Engineer: Here are the two sequences we're working from.
Target, a bacterial cytokinin riboside 5'-monophosphate phosphoribohydrolase: MPNGKRPKPQHAPKPPHQDPEFLSSTPARPIRILGEYIHPLVQLKREGIGDTVVMFGSARIESRETAQARHTRLKKENVSKMSAASLAKHRAALRHAKNLLEMSRYYEEARQLSHKLTSWSLTLGPRPRRFVVCSGGGPGIMEAANRGAYEAGGKSIGLSIELPHEQFANPYISPELSFNFKYFFMRKLWFAQIAKALIVFPGGFGTMDELWEMLTLLQTHKLPQHNIILIYGKKYWDEVLNWKAMVRWGTINEDEYKMLQFADTVDEAFDHIRAGLEKYHMGVDAFLQAY
Starting binder, a 90-residue minibinder: SDDDERFREVVRMLIRVKRRAERKARRTKDPEKREYYEELADFALALLIYLLANAFSDDRPEIVENVERQARLIAEIASDDAFFYIFGRR
What does the site look like?

Analyst: Mostly greasy, with charge at the edges. One target helix offers Arg29, Ile33, Leu34, Tyr37 and, further along, Lys45. Beside it lie Tyr183, Phe184, Phe185 and Leu189, then Glu213, Thr216, Leu217, Thr220 and Lys222. Phe287 and Tyr291 sit in a loop. The binder's helix 2 covers the first helix and Phe185, its helix 3 runs past Tyr37 and Gln193, and its helix 4 covers the stretch from Glu213 to Thr220. Keep in mind that the structures and binding changes we discuss are a computer model's predictions; nobody has observed them in an experiment.

Engineer: First round: how does Asp59Gly+Gln70Val look for binding? Both are on helix 3.

Analyst: Unremarkable, with predicted binding unchanged, so the starting design stays. Asp59 only grazes target Tyr291, and Gly59 touches nothing. Gln70 rests on Tyr37 and hydrogen-bonds to Gln193; Val70 keeps the first contact but loses the second. Probably valine's greasy contact roughly offsets the lost polar one, though other contacts shift too.

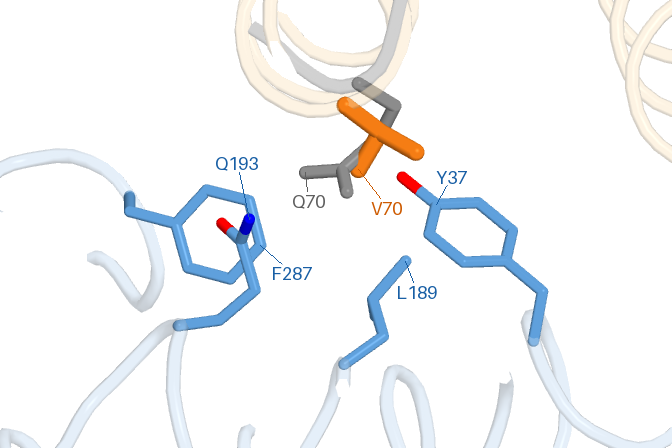
Gln70Val in close-up, with the old side chain gray, the new one orange, and target residues Tyr37, Leu189, Gln193 and Phe287 blue. Here and below, any dashes link polar atoms that lie close in one sampled model; only those that persist from model to model count as bonds in the text.

Engineer: Evaluate how Glu39Met+Gln70Thr+Tyr85Arg+Ile86Val affects the binder compared with the starting design.

Analyst: It probably outperforms it, and becomes the working design. On helix 2, Met39 covers the same target residues as Glu39 did: Arg29, Tyr183 and Phe185. An uncharged side chain plausibly suits those two aromatics better. Thr70 hydrogen-bonds to both Tyr37 and Gln193. On helix 4, Val86 packs on Glu213 and Leu217, while Arg85 only grazes Glu213. The four arrive together, so none can claim the gain.

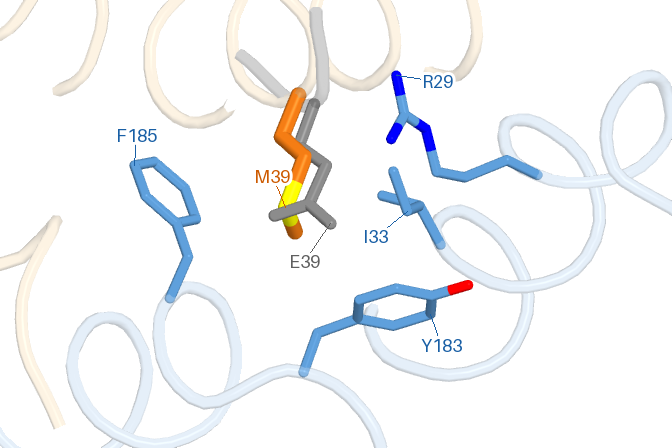
Glu39Met in close-up, with target residues Arg29, Ile33, Tyr183 and Phe185.

Engineer: Does Ala46Tyr+Glu65Asp+Ile77Phe+Phe87Trp render the binder less effective at binding the target?

Analyst: Yes, much less effective by prediction; the working design stands. In it, Ala46 sits on target Leu34, Ile77 on Phe185, and Phe87 on Phe185 and Lys188, while Glu65 makes only a glancing contact with Gln289. With the substitutions, the model finds no placement it trusts, so there are no new contacts to read. Three of the four side chains grow, and crowding is a reasonable suspicion.

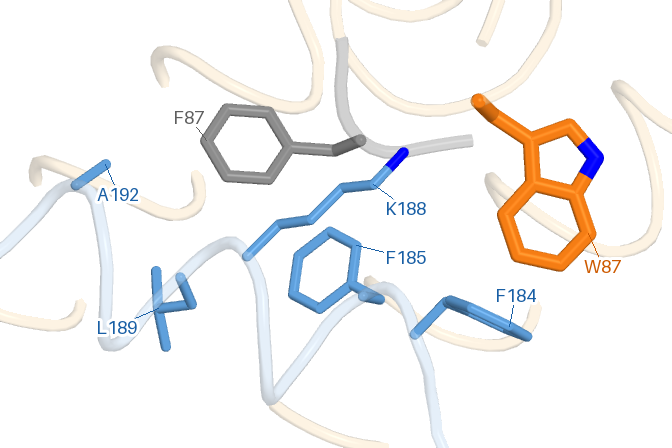
Phe87Trp laid onto the earlier design's pose, with target residues Phe184, Phe185, Lys188, Leu189 and Ala192.

Engineer: Before I put Tyr36Gln+Ala82Ser on the order sheet, tell me: does it hurt binding to the target?

Analyst: Yes, predicted binding suffers, and the working design is kept. Tyr36, on helix 2, lies against target Phe185, and Gln36 makes no lasting contact. Position 82, on helix 4, touches nothing either way. Losing an aromatic neighbor for Phe185 is the likelier cause, though a backbone hydrogen bond from Arg89 to target Lys188 goes too.

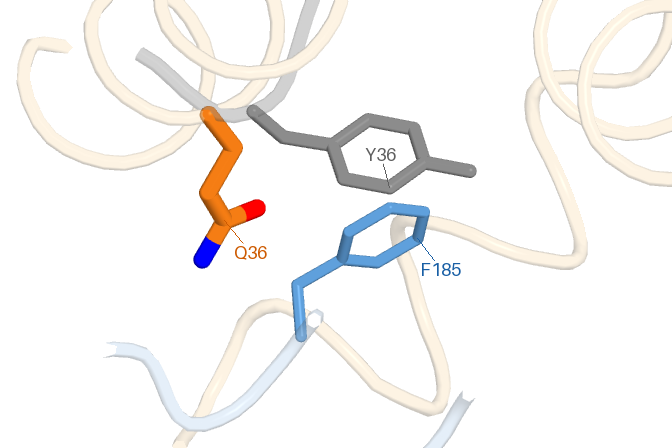
Tyr36Gln in close-up, with target residue Phe185.

Engineer: Does Asp42Val+Ala46Arg reduce binding to the target? Both are on helix 2.

Analyst: Yes, it reduces it sharply in the model, and the working design is unchanged. Asp42 forms a salt bridge with target Arg29 and rests on Pro30; Ala46 sits on Leu34. The pair leaves no reliable pose. Valine has no charge to offer Arg29, and arginine puts a large charged group where a small one met a leucine. Either could be to blame.

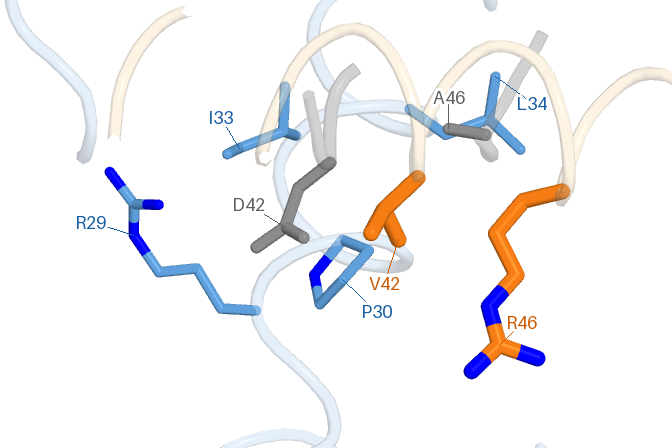
Asp42Val and Ala46Arg in close-up, with target residues Arg29, Pro30, Ile33 and Leu34.

Engineer: How does Ala82Arg+Phe83Met look for binding?

Analyst: Promising: predicted binding improves, and this becomes the working design. On helix 4, Phe83 packs on target Leu217 and Lys222; Met83 keeps both and adds Thr220. Arg82 also reaches Thr220, where Ala82 touched nothing, although it sits near the like-charged Lys222. Binder Glu76 now forms a salt bridge with that lysine. The added contact may explain the gain, but the two substitutions can't be separated.

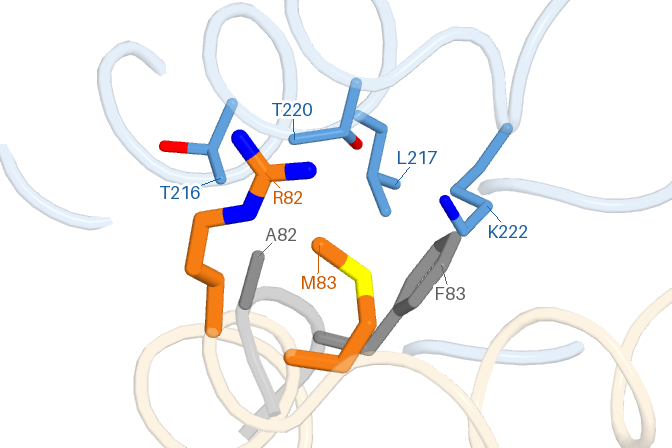
Phe83Met and Ala82Arg in close-up, with target residues Thr216, Leu217, Thr220 and Lys222.

Engineer: Evaluate how Tyr50Phe+Asn66His affects the binder compared with the working design.

Analyst: It probably matches it, so the working design stays. On helix 2, Phe50 keeps Tyr50's contacts with target Leu34, Tyr37 and Ile38, and adds Leu41. On helix 3, His66 stays against Leu41 and gains Leu288, but the backbone hydrogen bond to Tyr37 disappears. The tyrosine's hydroxyl seems to matter little here, since the ring does the packing.

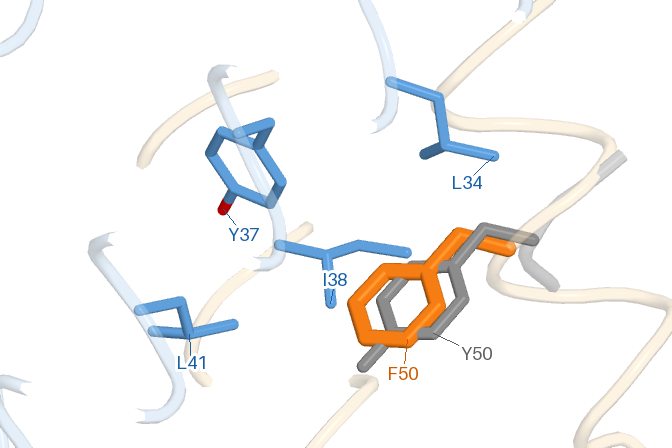
Tyr50Phe in close-up, with target residues Leu34, Tyr37, Ile38 and Leu41.

Engineer: Does Glu38Tyr+Leu40Phe+Asp42Asn+Val86Leu render the binder less effective at binding the target?

Analyst: Yes, far less effective by prediction, and the working design remains. Asn42 only grazes target Arg29, Pro30 and Ile33, and the salt bridge is gone, as expected when a charged side chain turns neutral. Tyr38 loses a faint touch on Arg29. Phe40 still covers Phe185, and Leu86 keeps Glu213 and Thr216 but drops Leu217. The lost charge pair is a plausible contributor, not a proven one.

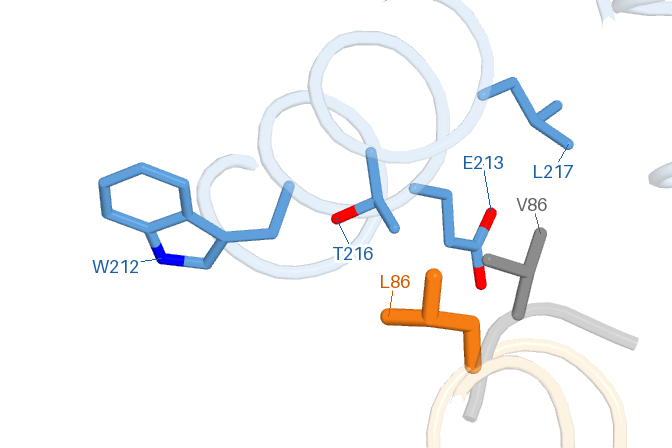
Val86Leu in close-up, with target residues Trp212, Glu213, Thr216 and Leu217.

Engineer: Before I put Asn66Arg+Arg69Tyr on the order sheet, tell me: does it hurt binding to the target? These are on helix 3.

Analyst: No, it's essentially neutral in the model, and the working design holds its place. Arg66 spreads over target Leu41, Lys45, Phe287 and Ala290. Tyr69 trades Arg69's hydrogen bond to the backbone of Phe287 for one to the backbone of Gln193, and still packs on Phe287. Glu76 loses its salt bridge with Lys222, which may cancel the extra contacts.

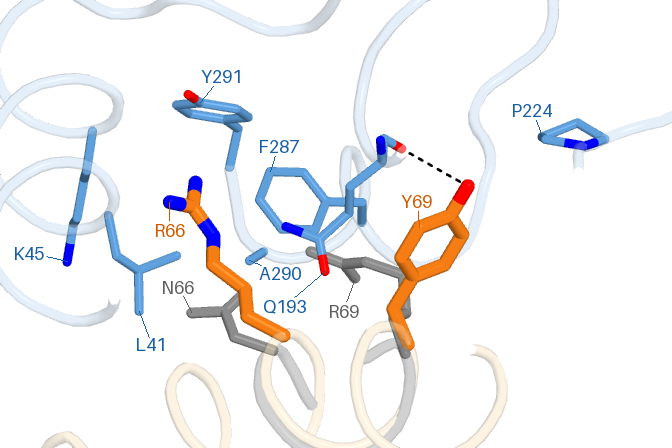
Asn66Arg and Arg69Tyr in close-up, with target residues Leu41, Lys45, Gln193, Pro224, Phe287, Ala290 and Tyr291.

Engineer: Does Leu40Phe+Asp42Ile+Asn66Arg+Val67Leu reduce binding to the target?

Analyst: Yes, it reduces it greatly by prediction; the working design is retained. Ile42 does pack on target Arg29, Pro30 and Ile33, but without the salt bridge. Phe40 stays on Phe185, Leu67 gains Tyr37, and Arg66 keeps only Leu41. Tyr36 and Tyr50 lose contacts with Phe185 and Tyr37. Greasy contact at position 42 apparently doesn't replace the charge, though the other three substitutions cloud that reading.

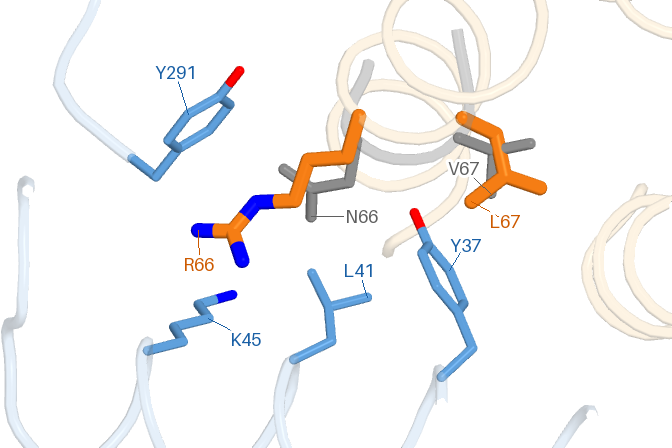
Asn66Arg and Val67Leu in close-up, with target residues Tyr37, Leu41, Lys45 and Tyr291.

Engineer: How does Phe43Tyr+Leu47Ala+Asn66Gln+Arg90Phe look for binding?

Analyst: Poor; predicted binding deteriorates badly, and the working design stays. Phe43 is the hub of helix 2, touching target Ile33, Tyr37, Phe185, Met186 and Leu189, with Leu47 beside it on Tyr37. Asn66 meets Tyr37 and Leu41, and Arg90 meets Phe184 and Lys188. No trustworthy pose survives. A hydroxyl in a greasy pocket and a shortened Leu47 are both suspects.

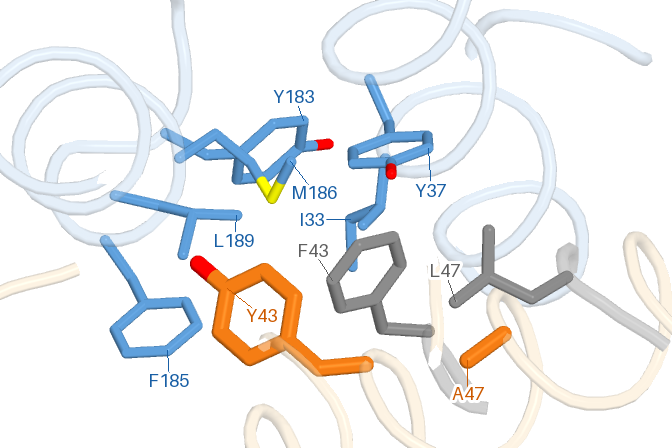
Phe43Tyr and Leu47Ala in close-up, with target residues Ile33, Tyr37, Tyr183, Phe185, Met186 and Leu189.

Engineer: Evaluate how Asp30Ser+Tyr50Phe affects the binder compared with the working design.

Analyst: It probably matches it, so nothing is carried forward. Position 30, in a loop, touches no target residue before or after. Phe50 again keeps Leu34, Tyr37 and Ile38 and picks up Leu41. Arg69 loses its hydrogen bond to the backbone of Phe287, evidently at little net cost.

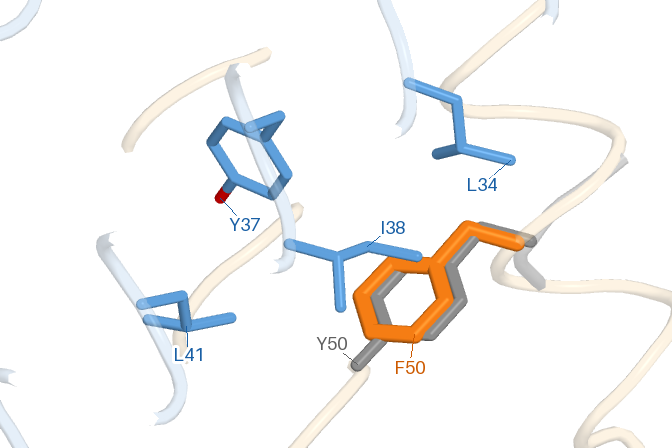
Tyr50Phe in close-up, from the pairing with Asp30Ser, with target residues Leu34, Tyr37, Ile38 and Leu41.

Engineer: Does Leu47Tyr+Asn66Asp render the binder less effective at binding the target?

Analyst: Yes, much less effective by prediction, and the working design is kept. Yet Tyr47 still packs on target Tyr37, and Asp66 even gains a salt bridge with Lys45. The losses are nearby: Met39 leaves Phe185, Phe43 leaves Tyr37, and Thr70 drops its hydrogen bond to Tyr37. The bulkier Tyr47 may disturb its neighbors, but the contacts don't fully account for so large a drop.

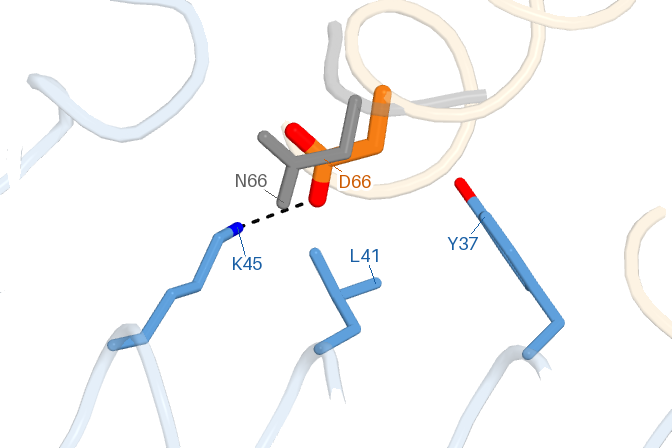
Asn66Asp in close-up, with target residues Tyr37, Leu41 and Lys45.

Engineer: Before I put Tyr50Phe+Asp81Pro on the order sheet, tell me: does it hurt binding to the target?

Analyst: No, it's essentially neutral by prediction, and the working design stays. Phe50 makes the same contacts as before, Leu41 included. Position 81, on helix 4, faces no target residue with either side chain, which fits the flat result.

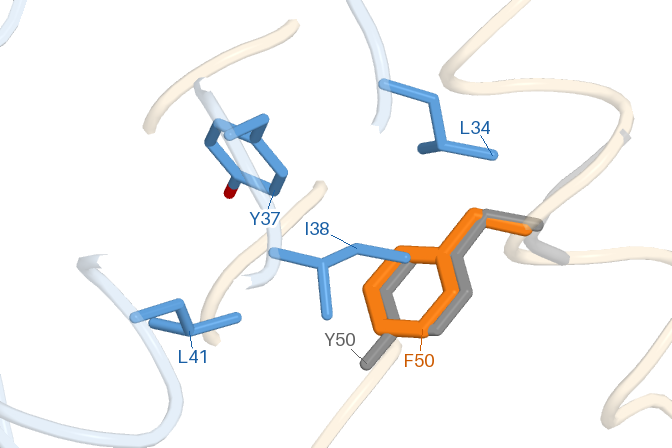
Tyr50Phe in close-up, from the pairing with Asp81Pro, with target residues Leu34, Tyr37, Ile38 and Leu41.

Engineer: Does Tyr36Phe+Phe43Asp+Glu62Thr+Glu65Lys reduce binding to the target?

Analyst: Yes, drastically in the model, and the working design is unchanged. Phe43 gives way to a charged side chain amid target Ile33, Tyr37, Phe185, Met186 and Leu189. Thr62 can't supply the charge with which Glu62 pairs to Lys45. Tyr36 sits on Phe185, and Glu65 has no steady contact. The pose is lost, and burying a charge at 43 is the most natural suspect.

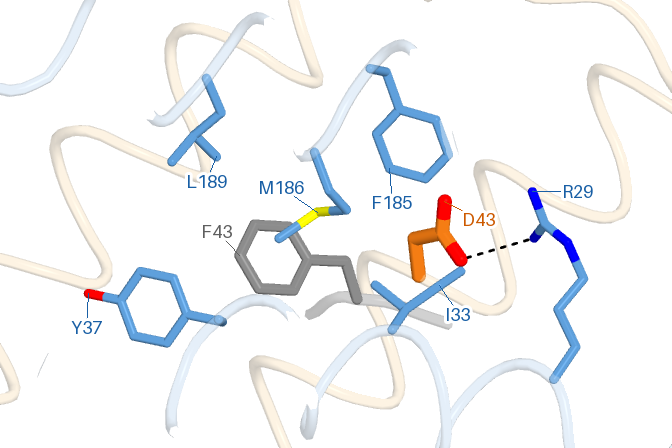
Phe43Asp in close-up, with target residues Arg29, Ile33, Tyr37, Phe185, Met186 and Leu189.

Engineer: How does Leu47Gln+Phe87Gln look for binding?

Analyst: Poor; predicted binding falls steeply, and the working design stands. Leu47 packs on target Tyr37, and Phe87, on helix 4, packs on Phe185, Lys188, Leu189 and Leu217. Both become polar, and the model has no dependable pose. Glutamine is a weak match for such greasy surroundings, but the round can't say which site matters more.

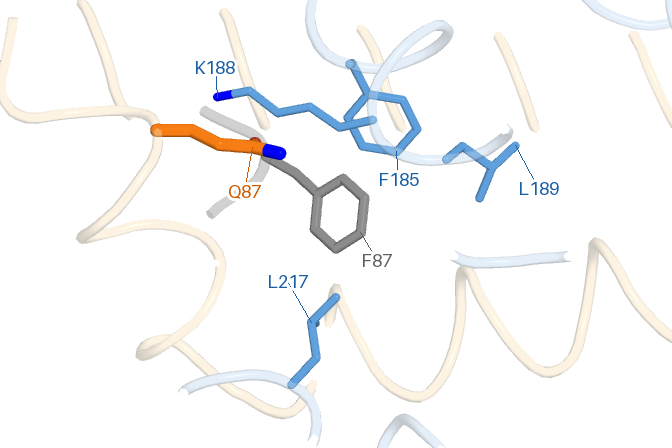
Phe87Gln laid onto the earlier design's pose, with target residues Phe185, Lys188, Leu189 and Leu217.

Engineer: Evaluate how Arg69Val+Asp80Glu affects the binder compared with the working design.

Analyst: It probably underperforms it, so the working design is kept. Val69 packs on target Leu288, Gln289 and Ala290 but can't make Arg69's hydrogen bond to the backbone of Phe287. Glu80 keeps the charge of Asp80, yet only grazes Lys222 where the aspartate formed a salt bridge. Both lost polar contacts may contribute.

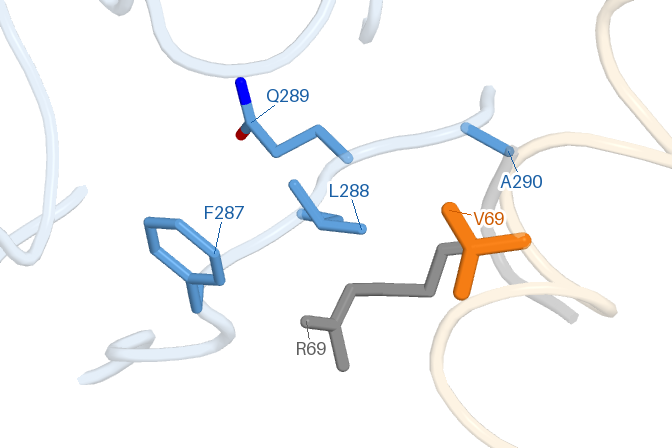
Arg69Val in close-up, with target residues Phe287, Leu288, Gln289 and Ala290.

Engineer: So which design finishes on top?

Analyst: The one completed by Ala82Arg+Phe83Met, which also carries Glu39Met, Gln70Thr, Tyr85Arg and Ile86Val. It is predicted to bind far better than the starting design.
Final binder: SDDDERFREVVRMLIRVKRRAERKARRTKDPEKREYYEMLADFALALLIYLLANAFSDDRPEIVENVERTARLIAEIASDDRMFRVFGRR

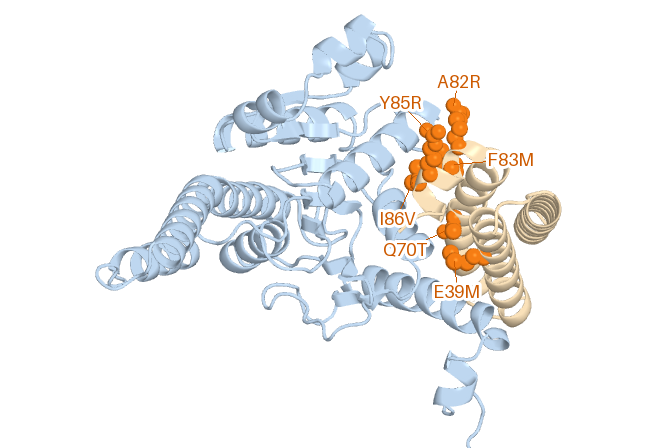
The whole final complex, with the target pale blue, the binder pale orange, and the side chains that differ from the start as orange spheres.

Engineer: What does this target want from a binder?

Analyst: The predictions favor a greasy core on helix 2. Phe43 and Leu47 meet target Ile33, Tyr37 and Phe185, and every round that alters either one fares far worse, always in company with other substitutions. Keep Ala46 small against Leu34, and keep an aromatic at 50, where phenylalanine does as well as tyrosine. Tyr36 and Met39 suit Phe185, and glutamine at 36 looks unwise.

Around that core, match charge. Asp42 pairs with target Arg29, and valine, asparagine and isoleucine there all appear in sharply weakened designs. Glu62 faces Lys45, while Glu76 and Asp80 face Lys222.

On helix 4, Phe87 fills the space by Phe185 and Leu217; tryptophan and glutamine both coincide with large losses. Met83 and Val86 belong to the improved combinations, as do Arg82 and, on helix 3, Thr70. Position 66 looks tolerant of histidine, and of arginine in one of its two rounds. Position 69 accepts tyrosine, which can still hydrogen-bond, more readily than valine.

So avoid polar or charged replacements in the core, extra bulk at 46, and loss of the acid at 42. Most of these substitutions were tested in groups, so treat each lesson as a lead to test singly.